A loop phenylalanine stands out at this site on acylphosphatase from a Gammaproteobacteria bacterium, the target of an 87-residue minibinder. Every complex described here is a model, and every outcome a prediction rather than a measurement.

Target: MCRRCLVSGRVQGVFFRASTQARAQELGVSGYARNLPDGRVEVLACGAETQVAALCDWLWRGPTYAKVEQVRCEPVDVAPPDTFTTT

Starting binder: SREERERREFERFVRRKVPEMKRLAEELVRLDPEARAGTEEMFRIVARMARLGENSARARAAGYSVIEAFIEDLRRLIPEAEAKLRQ

A model of the two together, with the target as the first chain:
Amino acid sequence: MCRRCLVSGRVQGVFFRASTQARAQELGVSGYARNLPDGRVEVLACGAETQVAALCDWLWRGPTYAKVEQVRCEPVDVAPPDTFTTT
Amino acid sequence: SREERERREFERFVRRKVPEMKRLAEELVRLDPEARAGTEEMFRIVARMARLGENSARARAAGYSVIEAFIEDLRRLIPEAEAKLRQ
């Protein structure tokens, strides 16, 4: 299953993408994390429902240097990628 | 073998990037001491990815991505911290 999440707050340039990559590796979740032009971080999370839910829950906290204000996740019907990347 | 070559390439990459990460992180912490915990968190993550990369091509791919994203964020944060001090 896949979810697309939009993370708002002080979330770009705070090691968010790198930390998400590492957490996704621990959970066995594929997808990506990327900075959006509007200042949000987009995360695609694909994998087993429980692991995807765990990554989405973690996004509310983020890395220590981040200040997460909002996370909005929705299911998406896309082919799961093989790996988790940052862009 | 191909696996041994890929392991050695990853090890060289990490060894090359560690001094750059340390220099940038030290500069950022000098400008913004509140960043210390976040940079220390990221160095623990990098160390874990380096260890896992000894035996996993998947972990090496994640490690490349984590390190590149960490450096990109450090490079963005330093001028922002400098600008904040001038205000």

That phenylalanine, F15, lies between the binder's second and third helices. The site also takes in a target helix bearing R17, A18, Q21, A22 and E26, and a loop bearing T64 and Y65. Each candidate makes changes to the best binder so far, called the parent, and is compared with it.

## Position 66

What does V66I, one extra carbon on helix 3, do? Predicted affinity rises sharply. Valine touches target A18 and Q21, whereas isoleucine meets Q21 and A22. Nearby, binder F70 replaces M42 against target A18, and binder S65 hydrogen-bonds to Q21. The larger side chain seems to seat the helices better, and V66I is carried forward.

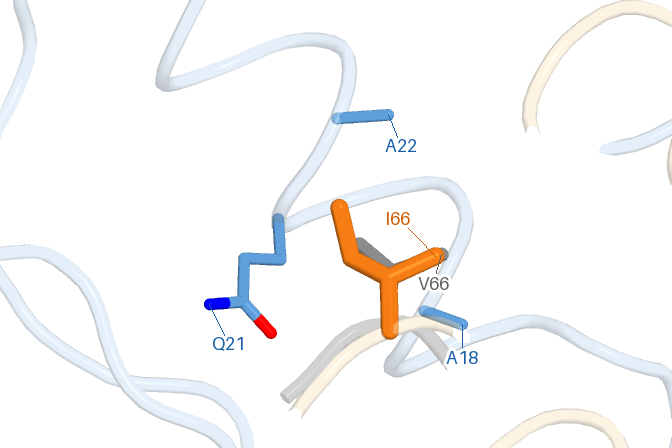
V66I beside target A18, Q21 and A22, with the old side chain gray, the new one orange and target residues blue. The close-ups each come from a single predicted structure, whose polar contacts are dashed; a bond that most other predictions lack is treated as absent in the text.

## Methionine at 66

How does the longer, unbranched side chain of I66M fare? It scores below the parent. Methionine reaches target A18 as well as Q21 and A22, so lost contact is not the explanation. Isoleucine, which stays, may fit better because it is less flexible.

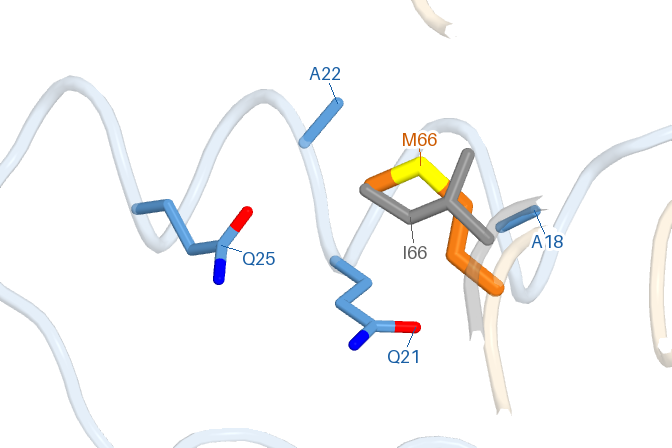
I66M with target A18, Q21, A22 and Q25.

## Position 41

What follows from E41A on helix 2? Computed binding goes down steeply. Glutamate hydrogen-bonds to both the backbone and side chain of target T64, which alanine's methyl group cannot do. Binder M42 also loses touch with target F15. E41 appears to anchor the T64 loop and is retained.

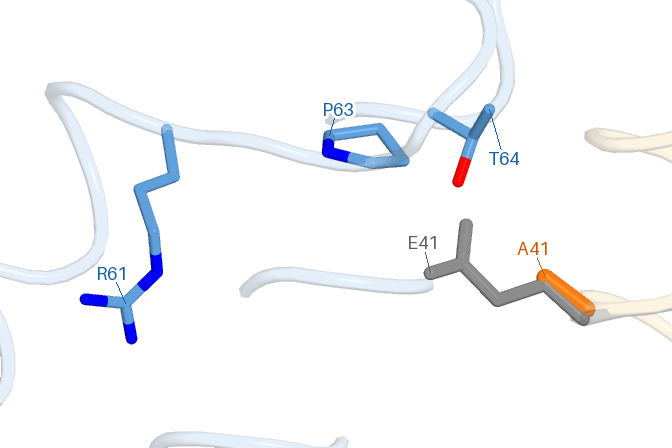
E41A near target R61, P63 and T64.

## Position 17

Does K17A, on the binder's first helix, matter? It comes out ahead in the prediction and joins the parent. Neither residue has a lasting contact with the target, so the interface does not explain the gain. Alanine's preference for helices may contribute.

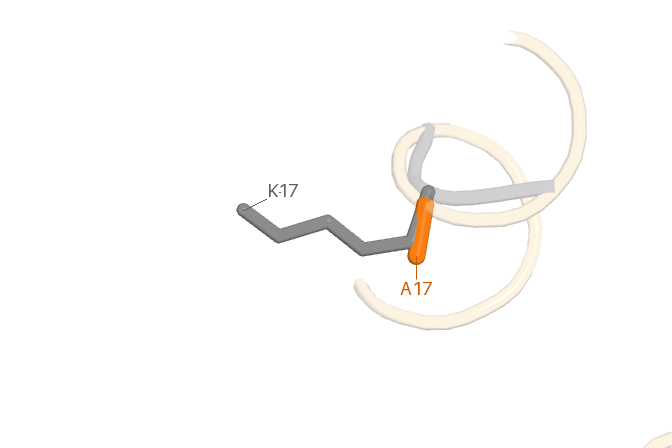
K17A, with no target residue close enough to draw.

## Position 55

What about N55T on helix 2? Predicted affinity falls, and N55 stays. Neither side chain engages the target steadily, and an added contact between binder E41 and target T64 does not account for the loss.

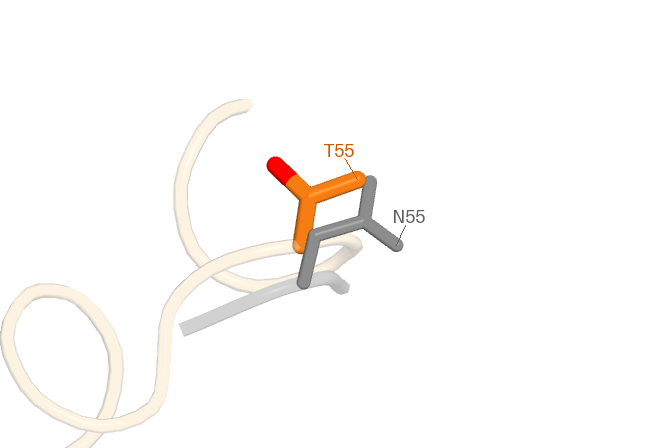
N55T, with no target residue near enough to show.

## Positions 38 and 69

How does G38A+A69L compare? The pair scores above the parent, and both changes are kept. On helix 2, alanine rests against target F15 and Y65, which glycine only grazes. On helix 3, leucine extends the contact with target A18 to R17 and T86. Added nonpolar surface probably outweighs the losses, which include binder D73's salt bridge to R17, but neither change can be credited alone.

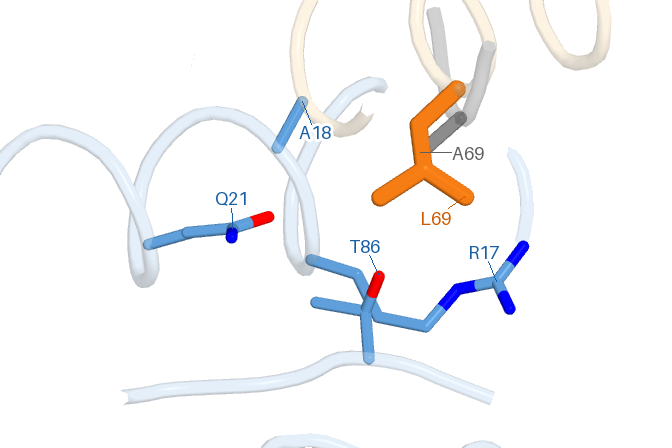
A69L among target R17, A18, Q21 and T86.

## Positions 32 and 69

Where does D32M+L69Q land? It comes out far behind in the prediction and is dropped. In a binder loop, methionine replaces aspartate's hydrogen bond to target Y65 with nonpolar contact, and binder A35 leaves that ring. Glutamine still touches target A18 and T86 and hydrogen-bonds to R17. The lost bond to Y65 is a plausible cause, though the two effects cannot be separated.

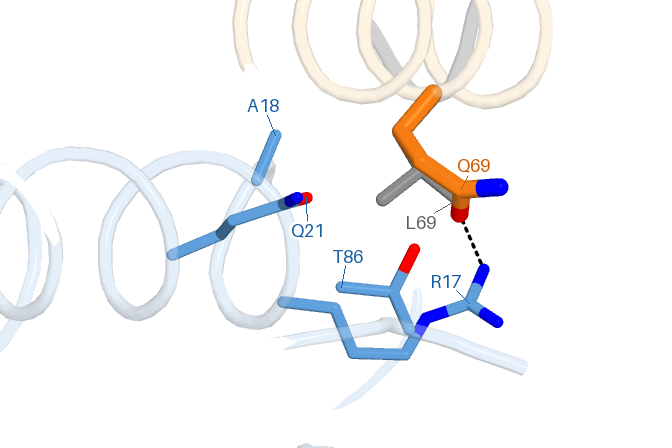
L69Q with target R17, A18, Q21 and T86.

## Position 45

What happens when I45F puts a ring on helix 2? Predicted affinity falls a long way, so isoleucine remains. Phenylalanine keeps the contact with target A22 and adds S19, but it may be too bulky to sit comfortably against this helix.

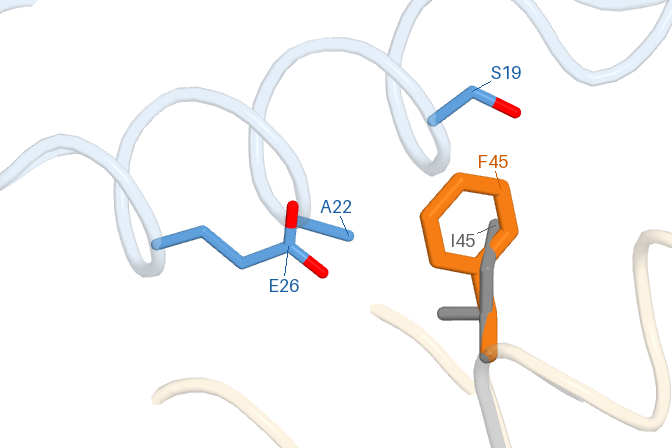
I45F facing target S19, A22 and E26.

## Position 37

Does A37T on helix 2 shift the result? Computed binding stays about level. Threonine leans on target T64, which alanine only brushes, yet the closer contact brings no clear benefit. The parent keeps A37.

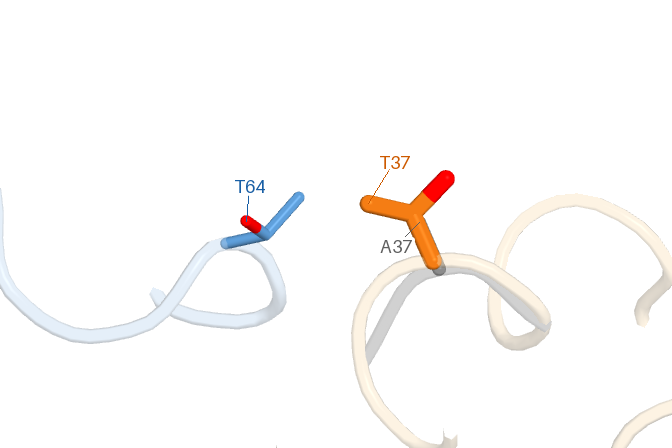
A37T next to target T64.

## Position 62

What does the amide of A62N do on helix 3? The candidate scores about the same as the parent and is not adopted. Alanine hardly reaches target Q21 and Q25, while asparagine hydrogen-bonds to the first and lies against the second. Binder D73 also regains its salt bridge to target R17. The cost of stripping water from these polar groups may cancel the gains.

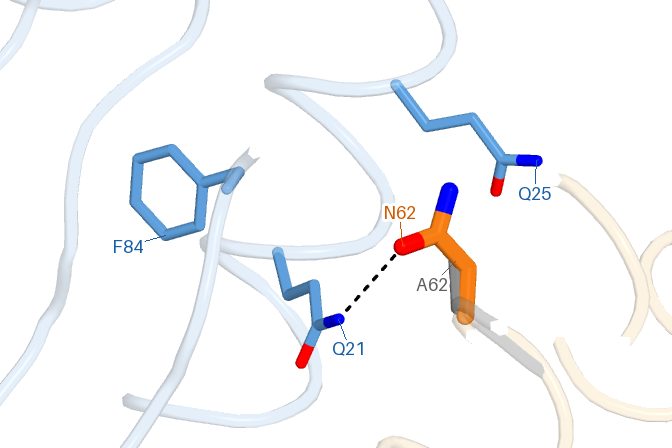
A62N near target Q21, Q25 and F84.

## Position 73

How does D73G on helix 3 turn out? Computed binding goes down. Aspartate fits against target G13 and F15 and hydrogen-bonds to the F15 backbone. Glycine merely skims F15, and binder A38 loses its contact there too. D73 likely holds this loop in position, and it stays.

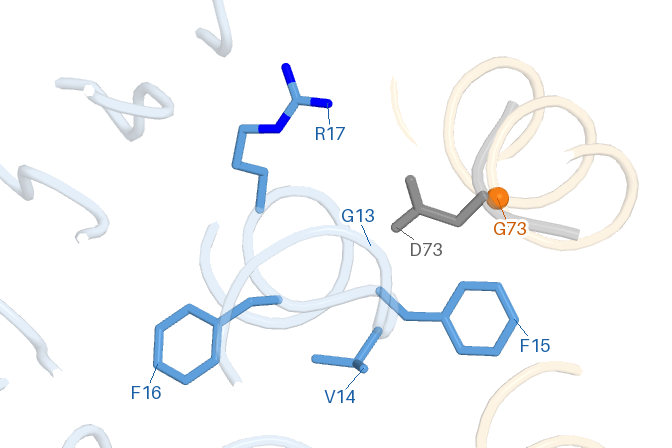
D73G alongside target G13 through R17.

## Valine at 45

What comes of shortening a helix 2 side chain with I45V? Predicted affinity is essentially unchanged. Contact with target A22 fades, while binder M42 meets target F15, perhaps in compensation. The position seems to tolerate trimming better than added bulk. The parent retains I45.

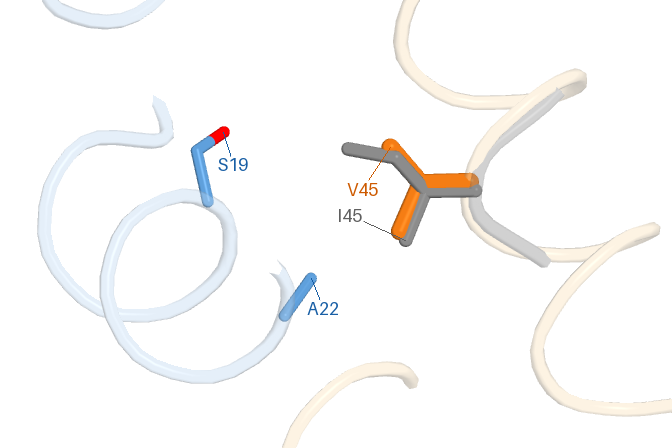
I45V opposite target S19 and A22.

## Position 28

How does L28Y on helix 1 perform? It scores far below the parent and is set aside. Leucine sits at the fringe of target Y65, whereas tyrosine presses on F15. Binder T39 and M42 gain contact with F15 too, but binder A35, R58 and F70 lose their holds on target Y65, D82 and A18, respectively. This suggests that the ring shifts the whole binder.

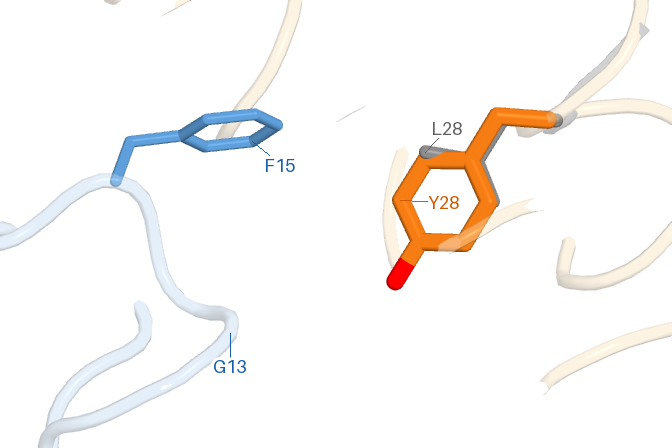
L28Y near target G13 and F15, with the old binder laid onto the new pose.

## Position 58

What is the effect of R58Q on helix 3? The prediction is roughly a tie, and R58 remains. Arginine's hydrogen bond to the backbone of target D82 gives way to faint contacts with Q25, D82 and T83, so that bond apparently contributes little.

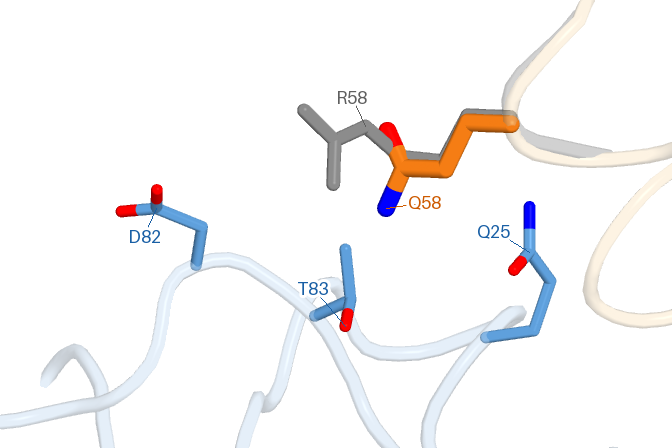
R58Q with target Q25, D82 and T83.

## Lysine at 69

What if L69K brings a positive charge to helix 3? Computed binding hardly moves, and leucine stays. Lysine keeps contact with target R17 and T86 and trades A18 for T87. Any repulsion from R17 may be offset by the returning salt bridge between that arginine and binder D73.

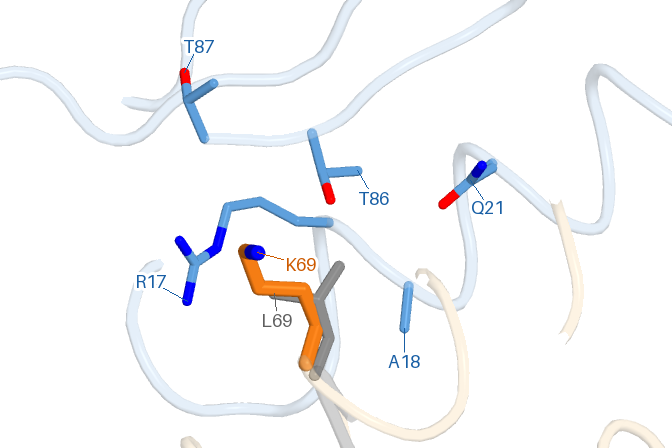
L69K among target R17, A18, Q21, T86 and T87.

## Positions 32 and 72

How does D32Y+E72Q fare? Predicted affinity falls sharply, and neither change is kept. The loop tyrosine touches target Y65 without aspartate's hydrogen bond, and on helix 3 the salt bridge to target R17 becomes a hydrogen bond. Either loss could matter. Both candidates that replace D32 do poorly, which points to it, although each carries a second change.

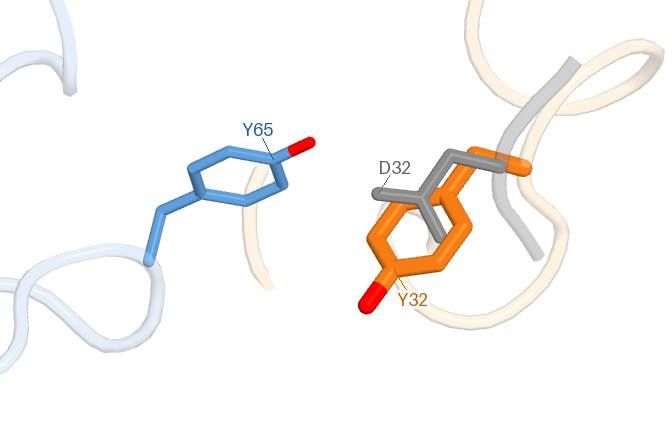
D32Y beside target Y65.

## What the target wants

The best design overall is K17A+G38A+V66I+A69L. It scores far above the starting binder, and its interface is predicted with confidence.

Final binder: SREERERREFERFVRRAVPEMKRLAEELVRLDPEARAATEEMFRIVARMARLGENSARARAAGYSIIELFIEDLRRLIPEAEAKLRQ

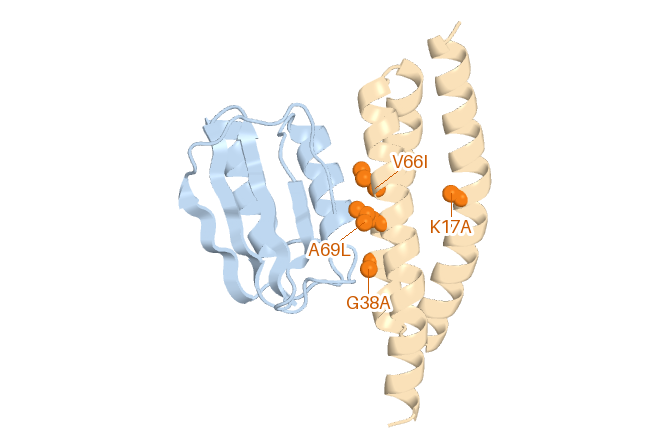
The final complex, with the target pale blue, the binder pale orange and side chains that differ from the start as orange spheres.

The predictions favor a nonpolar cradle for target F15 and Y65, formed by binder A35, A38, F70, L74 and L77. Against the target helix they favor medium-sized branched side chains: isoleucine at binder position 66, and isoleucine or valine at 45. With alanine at 38, either leucine or lysine serves at 69. Away from the interface, alanine is preferred to lysine at binder position 17.

They also favor acidic side chains that hydrogen-bond to the target's loops, namely E41 to target T64 and D73 to the F15 backbone. Binder D32 facing target Y65, and E72 facing R17, look worth keeping, though the evidence comes only from paired changes.

The models argue against removing those anchors, placing aromatic rings at binder positions 28 or 45, or using methionine at 66. Extra contact alone, as at 37 and 62, does not ensure higher predicted affinity.